Mutating a minibinder against metallo-beta-lactamase L1

The target was bacterial metallo-beta-lactamase L1.

Target sequence: MPQDIVTINLGGINCYLVKSTVGCILIDTGISTKRFKLEKELERVGCKTEDVNLIVLTHGDHDHAGNCQYLNKKYGIKIAMHNGDSGMVERGDMNWNRKANPDKISILFKMISFLFGRSIKFDTFKPDMYIEDGYDFSVHGVDAKVVHIPGHSMGSIGILTTDGDFICGDLLINIGKPSLHFAISDINEANSSVEKLKPLEIKTVYPGHGKPFQMELFIKKYPCPCDSIKM

Starting binder sequence: SEEEKAEQVFQLLLFVRDKLPIEGLEGLTRESFEEFRRKHPEKYDILVKFYNDLVDYLEDNGFDVPEENKKAFR

This is the structural model for those sequences.
């Protein structure tokens, strides 16, 4: 069944809408301060907020999960995520179930985020569904499945369509160039997750930040994914 | 000068806020930066110590860091 991926950019944070003739799934929700823009963009691209069948979170960081409570309470939309990140959204604790990462750049970004971002409240919620590797979205009207891709967080997932489109959350980003995310919980898991993706014949990667890019070109340029960032 | 270094750090953080997906930098203003320097001089010193590492990181990852941010610390 033909389906489209529509990008909703909320000030550098991407949400994706997977649309088919029978279903509409929202992948990530942005930060709470972009709530109005999220609903405006959904209407602009032809999917009214009340018509979203399911919210799927790629991971539990508040810049991706920030509007879930609002959308669930106002529209009754169910929320699905991997259980490895569930405490992040239930407790409002982005460090829940995350490994310490001693690399200096990751520590530096974590420090500045903590210092300048504490005024933004996160609206906590309990996910309605816990989904794992191999979960099939066909019951929601789209031909896609979950791939578990830990590294940025323990519960990071991607959504792989039958057309070879991969929504990868923050495992990979494209800010200036395609790369691993700067803020990595576990570099070894992130590398392993990219290695798992290589045989899946992914064509286009749709990252949590930045424009889509071709997986083949990324793999060719960085046979070891860790070389895409200098740490 | 100490104030020139502080201005360069502030401008680099603004560049990061505007170009990178760093959560929480929405609260970065001149006032919040000056309060940070006053309340957390040890963390400010960390930013100064790793300033050039951060610039190198950004350039290696495809960002055009303004020349003004490269001159005083290189």
């Amino acid at each position: 069944m033909p389906q489209d991926i529509v990008t909703i950019n909320l000030g550098g944070i991407n949400c994706y809408l997977v649309k088919s003739t029978v279903g509409c799934i929202l992948i990530d929700t942005g930060i709470s301060t972009k709530r109005f823009k999220l609903e405006k963009e959904l209407e602009r691209v032809g999917c009214k907020t009340e018509d979203v069948n399911l919210i799927v979170l790629t991971h539990g960081d508040h810049d991706h999960a920030g509007n879930c409570q609002y959308l669930n309470k106002k529209y009754g939309i169910k929320i699905a995520m991997h259980n490895g990140d569930s405490g992040m959204v239930e407790r409002g604790d982005m460090n829940w179930n995350r490994k310490a990462n001693p690399d200096k750049i990751s520590i530096l970004f974590k420090m500045i985020s903590f210092l300048f971002g504490r005024s933004i409240k996160f609206d906590t919620f309990k996910p309605d569904m816990y989904i794992e590797d191999g979960y099939d979205f066909s019951v929601h009207g789209v031909d896609a499945k979950v791939v578990h891709i830990p590294g940025h967080s323990m519960g990071s997932i991607g959504i792989l369509t039958t057309d070879g489109d991969f929504i990868c959350g923050d495992l990979l980003i494209n800010i200036g160039k395609p790369s691993l995310h700067f803020a990595i919980s576990d570099i070894n898991e992130a590398n392993s997750s990219v290695e798992k993706l290589k045989p899946l014949e992914i064509k286009t990667v749709y990252p949590g930040h930045g424009k889509p890019f071709q997986m083949e070109l990324f793999i060719k340029k960085y046979p070891c994914p860790c070389d895409s960032i200098k740490m | 000068s100490e104030e020139e270094k502080a201005e360069q750090v502030f401008q680099l953080l603004l560049f990061v806020r505007d170009k990178l997906p760093i959560e929480g930098l929405e609260g970065l203003t001149r006032e919040s930066f000056e309060e940070f320097r006053r309340k957390h001089p040890e963390k400010y010193d960390i930013l100064v110590k790793f300033y050039n590492d951060l610039v190198d990181y950004l350039e290696d990852n495809g960002f055009d860091v303004p020349e003004e941010n490269k001159k005083a610390f290189r």

Every structure and binding outcome described here came from computation, not from experiment.

The first variant, E23F, was predicted to boost binding. Glu23, in a binder loop, had hydrogen-bonded to the backbone of target Asp63, but its negative charge lay close to both Asp61 and Asp63. Phe23 rested against target Phe109 instead. Trading charge repulsion for aromatic packing probably outweighed the lost hydrogen bonding. This variant became the reference, the design on which further mutations were made and judged.

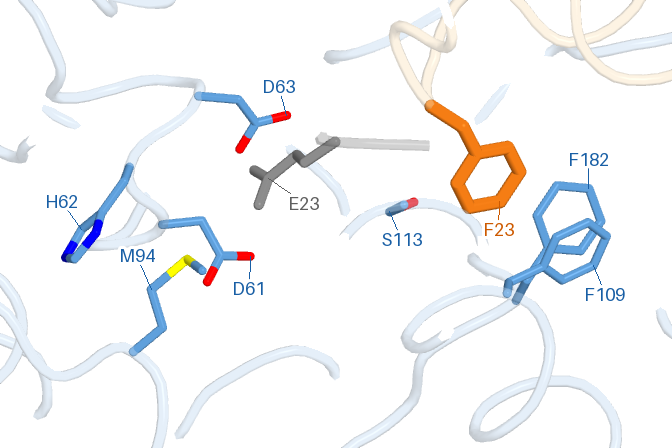
E23F, with the old side chain in gray, the new in orange, and target residues including Asp61, Asp63 and Phe109 in blue. These views use one predicted model apiece and draw its polar contacts as dashes; the text follows the consensus of the predictions, so the two can differ.

D53Y was strongly disfavored by the calculation. Asp53, in the binder's third helix, had formed a salt bridge with target Lys104, which a neutral tyrosine cannot replace. That loss is a plausible cause, although the variant could not be placed reliably on the target.

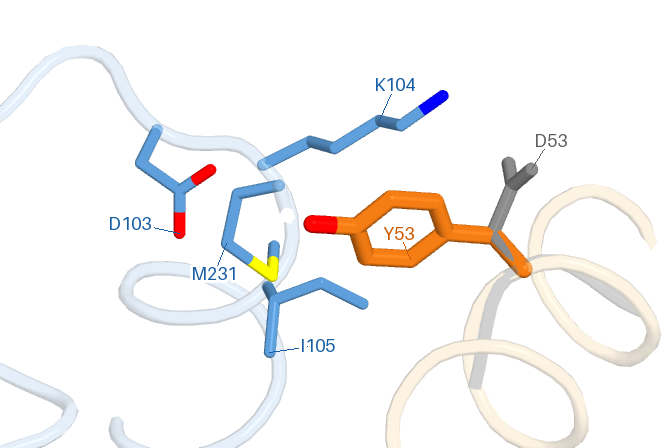
D53Y laid onto the earlier pose, near target Asp103, Lys104 and Ile105.

With L13V+F36Y, predicted affinity was much lower. Leu13 in the binder's first helix had touched target Ile112 and Phe116, while Phe36 in the second helix had met Leu115 and Phe116. Either a shorter side chain or an added hydroxyl might disturb this hydrophobic patch, but no dependable structure emerged to show how.

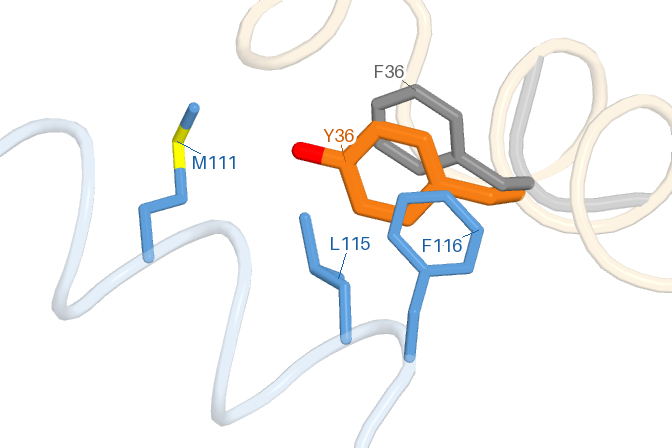
F36Y laid onto the earlier pose, beside target Met111, Leu115 and Phe116.

L28I+L47Y made the design far less likely to bind, by the model. The binder's loop residue Leu28 had leaned on target Phe116, and Leu47 in the third helix on Leu108 and Met111. Isoleucine branches earlier than leucine and tyrosine is bulkier, so either might have fitted poorly. The new arrangement was uncertain.

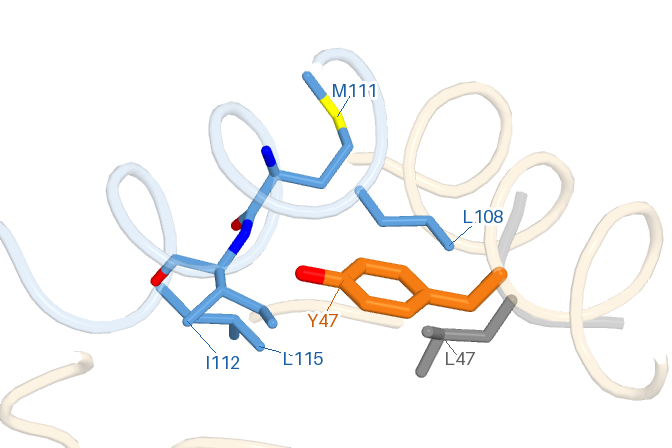
L47Y among target Leu108, Met111, Ile112 and Leu115.

L28F+L54A was predicted to diminish binding sharply, and gave no trustworthy pose. In the binder's third helix, alanine removed most of a side chain that had reached target Leu108 and Phe109. That may have left a gap, though the larger ring at binder position 28 could also have been responsible.

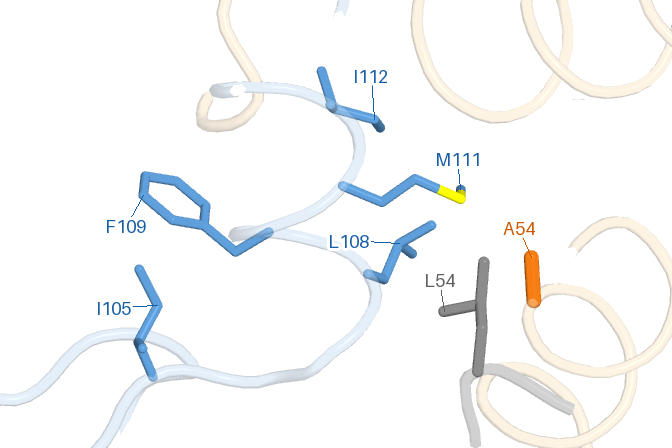
L54A with target Ile105, Leu108, Phe109 and Ile112.

Predicted affinity was lower for L47M. Methionine is hydrophobic but more flexible than leucine, suggesting that the binder needed a particular shape against target Leu108 and Met111. The modelled complex was too uncertain to confirm this.

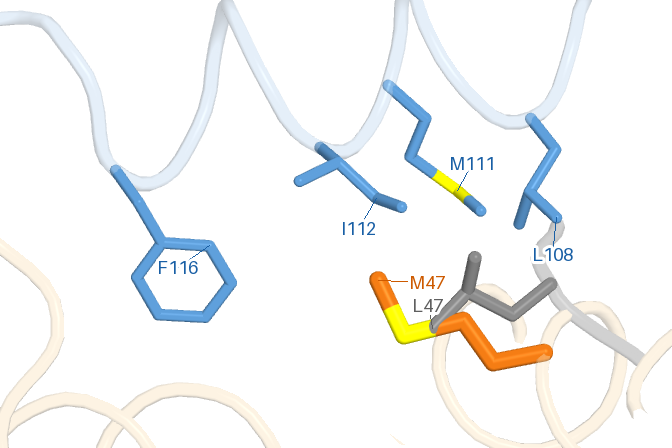
L47M near target Leu108, Met111 and Ile112.

L13V, this time alone, was heavily disfavored by the calculation. No reliable placement was found, but the shorter valine presumably could not match the reach of binder Leu13 toward target Ile112 and Phe116. This mutation was enough to account for the L13V+F36Y result, leaving the effect of F36Y unknown.

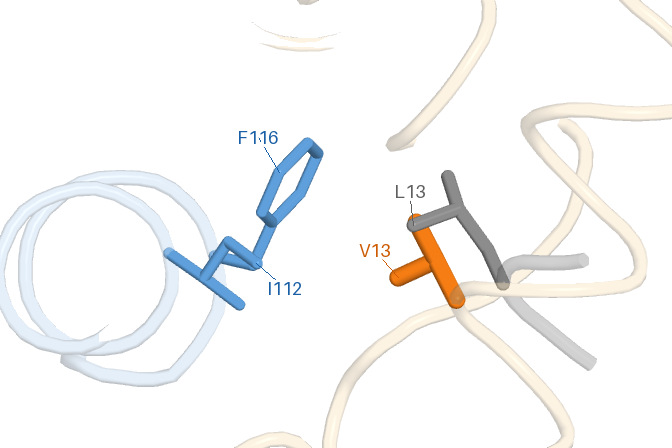
L13V opposite target Ile112 and Phe116.

The P21S+F23M variant was less likely to bind, by the model. In the binder loop, Pro21 had only grazed target Gly11 and Gly12, whereas Ser21 hydrogen-bonded to the Gly12 backbone. Binder Met23 left target Phe109 for Ile31, Asp63 and Met94. Losing either aromatic packing or proline's rigidity may have cost more than the new contacts returned. The reference still carried only E23F.

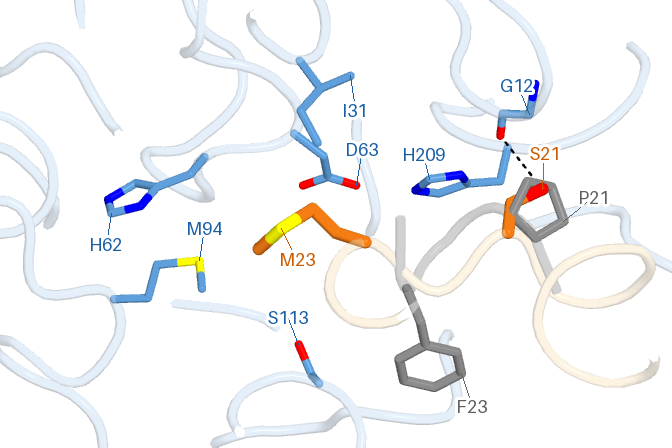
P21S+F23M, with the old binder laid onto the new pose, near target Gly12, Ile31, Asp63 and Met94.

N61R was predicted to boost binding greatly. Asn61, at the end of the binder's third helix, had merely brushed the target. Arg61 lay against target Lys177 and hydrogen-bonded to Ser179 and the backbone of Ile175, while binder Asp60 gained a salt bridge to Lys177. Arginine's length and hydrogen-bond donors apparently suited this target loop. The reference became E23F+N61R.

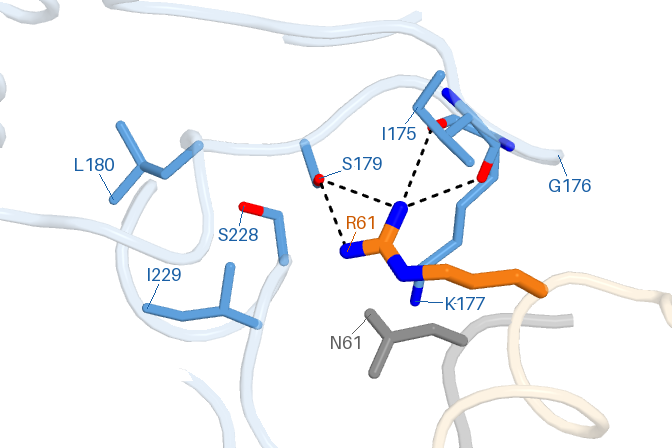
N61R beside target Ile175, Lys177 and Ser179.

The calculation disfavored K43R. Lys43, in the binder's third helix, had contacted target Met111 and Leu115, whereas Arg43 kept only Met111. Since the charge was unchanged, arginine's broad polar tip may have suited this hydrophobic surface less well.

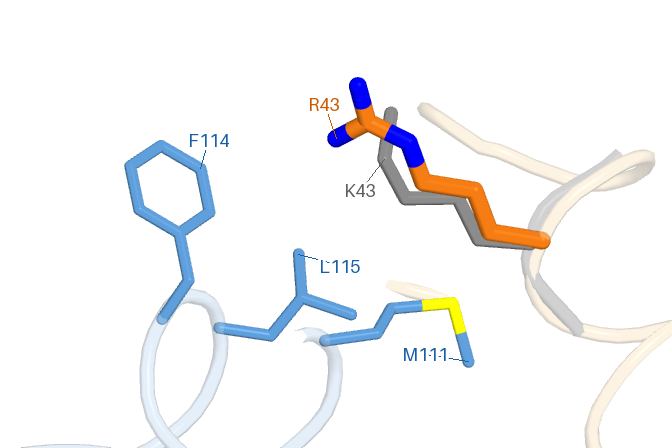
K43R with target Met111, Phe114 and Leu115.

For R61Y, predicted affinity was far lower. Binder Tyr61 still hydrogen-bonded to target Ser179 and found packing against Ile173 and Phe182. However, the bond to the Ile175 backbone disappeared, as did the salt bridge between binder Asp60 and target Lys177. Those polar links seemed to be worth more here than a ring's packing.

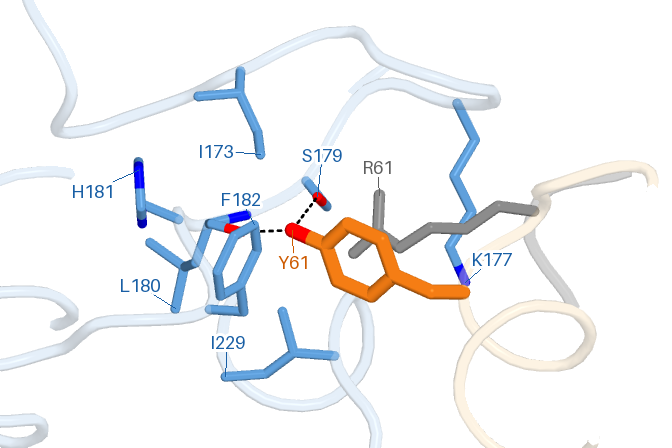
R61Y among target Ile173, Lys177, Ser179 and Phe182.

F23Y+K43R was predicted to diminish binding. The pose shifted, and binder Tyr23 lay against target Ile31, His62, Asp63, Met94 and Ile120, away from Phe109 and Phe182, which Phe23 had touched in the reference. Binder Arg43 retained both Met111 and Leu115 this time. Because K43R was already disfavored alone, the tyrosine's share of the result remained unclear.

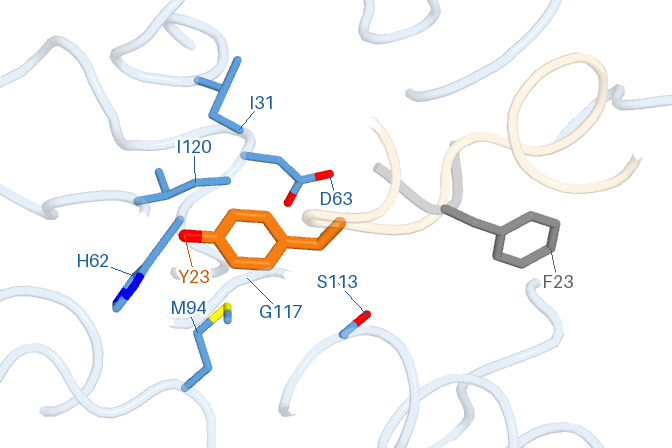
F23Y, with the old binder laid onto the new pose, near target Ile31, His62, Asp63 and Met94.

With I22M+F36T, predicted affinity was higher. Met22 in the binder loop kept isoleucine's contacts with target Ile175 and His209 and also reached Gly12, while the smaller Thr36 still touched target Leu115 and Phe116. Binder Leu20 and Leu25 gained packing against Phe109 and Phe116, respectively, although the Phe23 backbone lost its hydrogen bond to target Ser113. A better-seated loop may explain the gain, but neither mutation was tested alone. Both joined the reference.

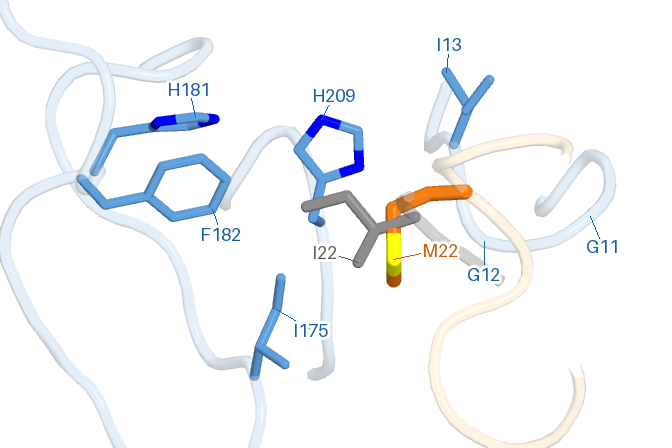
I22M with target Gly12, Ile175 and His209.

L47E+D60E left the design much less likely to bind, by the model, and without a credible pose. Binder Leu47 now sat against target Met111 and Ile112, where burying a charge would probably be costly. Lengthening binder Asp60 might also have upset its salt bridge with target Lys177.

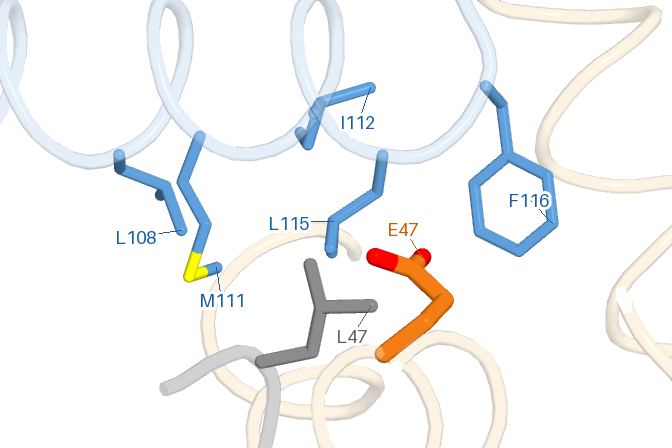
L47E near target Leu108, Met111 and Ile112.

L47V was strongly disfavored by the calculation. Binder Val47 still touched target Met111 and Ile112 and added Leu108, so its own contacts did not explain the result. Elsewhere, binder Gly27 lost its backbone hydrogen bond to target Phe116 while the second helix gained contacts, hinting that the shorter side chain altered how the binder settled.

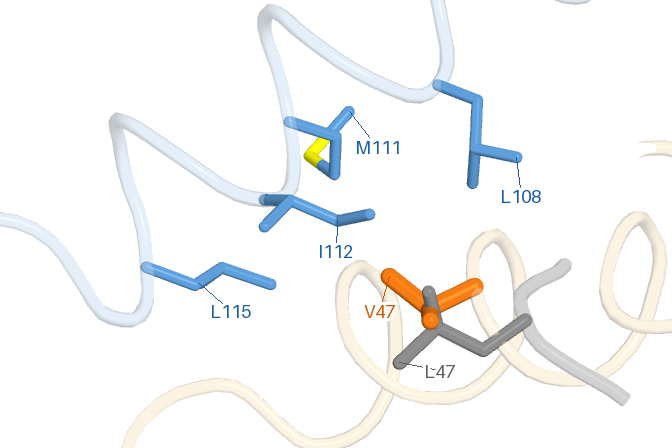
L47V among target Leu108, Met111, Ile112 and Leu115.

M22A+F23V was predicted to diminish binding substantially. Binder Ala22 kept target His209 but lost Gly12 and Ile175. Binder Val23 kept Phe109, exchanged Phe182 for Ile112 and regained the backbone hydrogen bond to Ser113. Together, the smaller side chains probably filled the space between the target's helix and loops less completely.

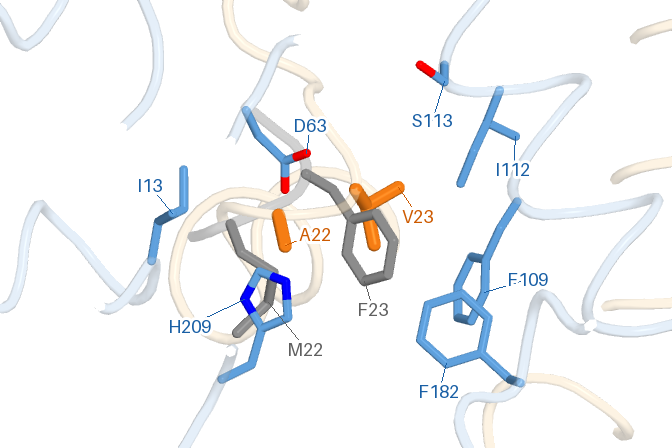
M22A+F23V with target Phe109, Ile112, Ser113, Phe182 and His209.

Predicted affinity was much lower with T36I+Y57M. Binder Ile36 touched target Phe116 but no longer Leu115. In the third helix, Met57 kept target Ile105 and Phe109 while swapping Met231 for Phe182, and binder Lys43 lost Met111. Poorer coverage of the target helix was a possible cause, but the effects of the two mutations could not be separated.

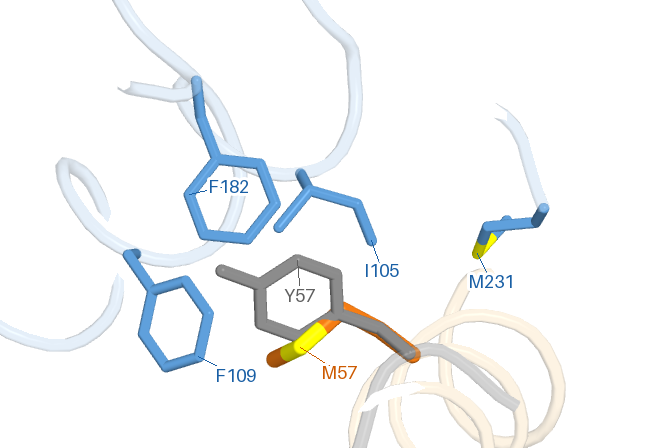
Y57M beside target Ile105, Phe109, Phe182 and Met231.

The best design overall was I22M+E23F+F36T+N61R. Its predicted affinity was far higher than that of the starting binder, and its interface was modelled with confidence.

Final binder sequence: SEEEKAEQVFQLLLFVRDKLPMFGLEGLTRESFEETRRKHPEKYDILVKFYNDLVDYLEDRGFDVPEENKKAFR

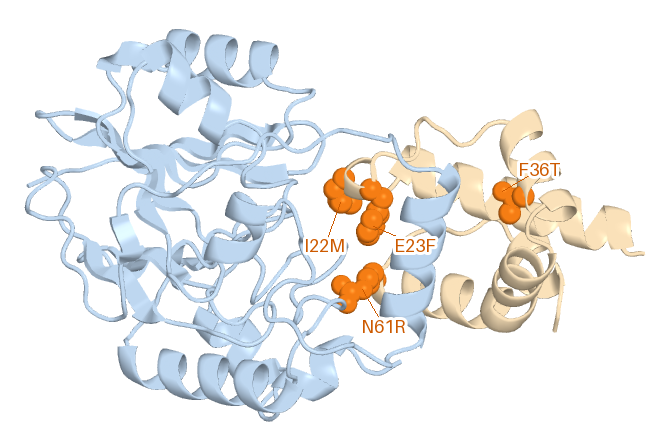
The final complex, with the target in pale blue, the binder in pale orange and the side chains changed by I22M+E23F+F36T+N61R as orange spheres.

Taken together, the predictions favored a binder that covered the target's helical stretch from Ile105 to Phe116 with closely fitting hydrophobic side chains. Leucine was preferred at binder positions 13 and 47, where even conservative replacements were disfavored, and lysine was preferred to arginine at 43. Binder Leu28, Thr36, Leu54 and Tyr57 lined the same surface, although the evidence for them came only from paired mutations. In the binder loop, the calculation favored large nonpolar residues, with Met22 reaching target Gly12, Ile175 and His209, and Phe23 against Phe109 and Phe182.

Around this core, the predictions favored specific polar partners: binder Asp53 with target Lys104, binder Asp60 with target Lys177, and especially binder Arg61 with target Ser179 and the Ile175 backbone. They argued against placing an acid near target Asp61 and Asp63, shortening or reshaping the core leucines, and replacing the charged residues at binder positions 53 and 61 with tyrosine.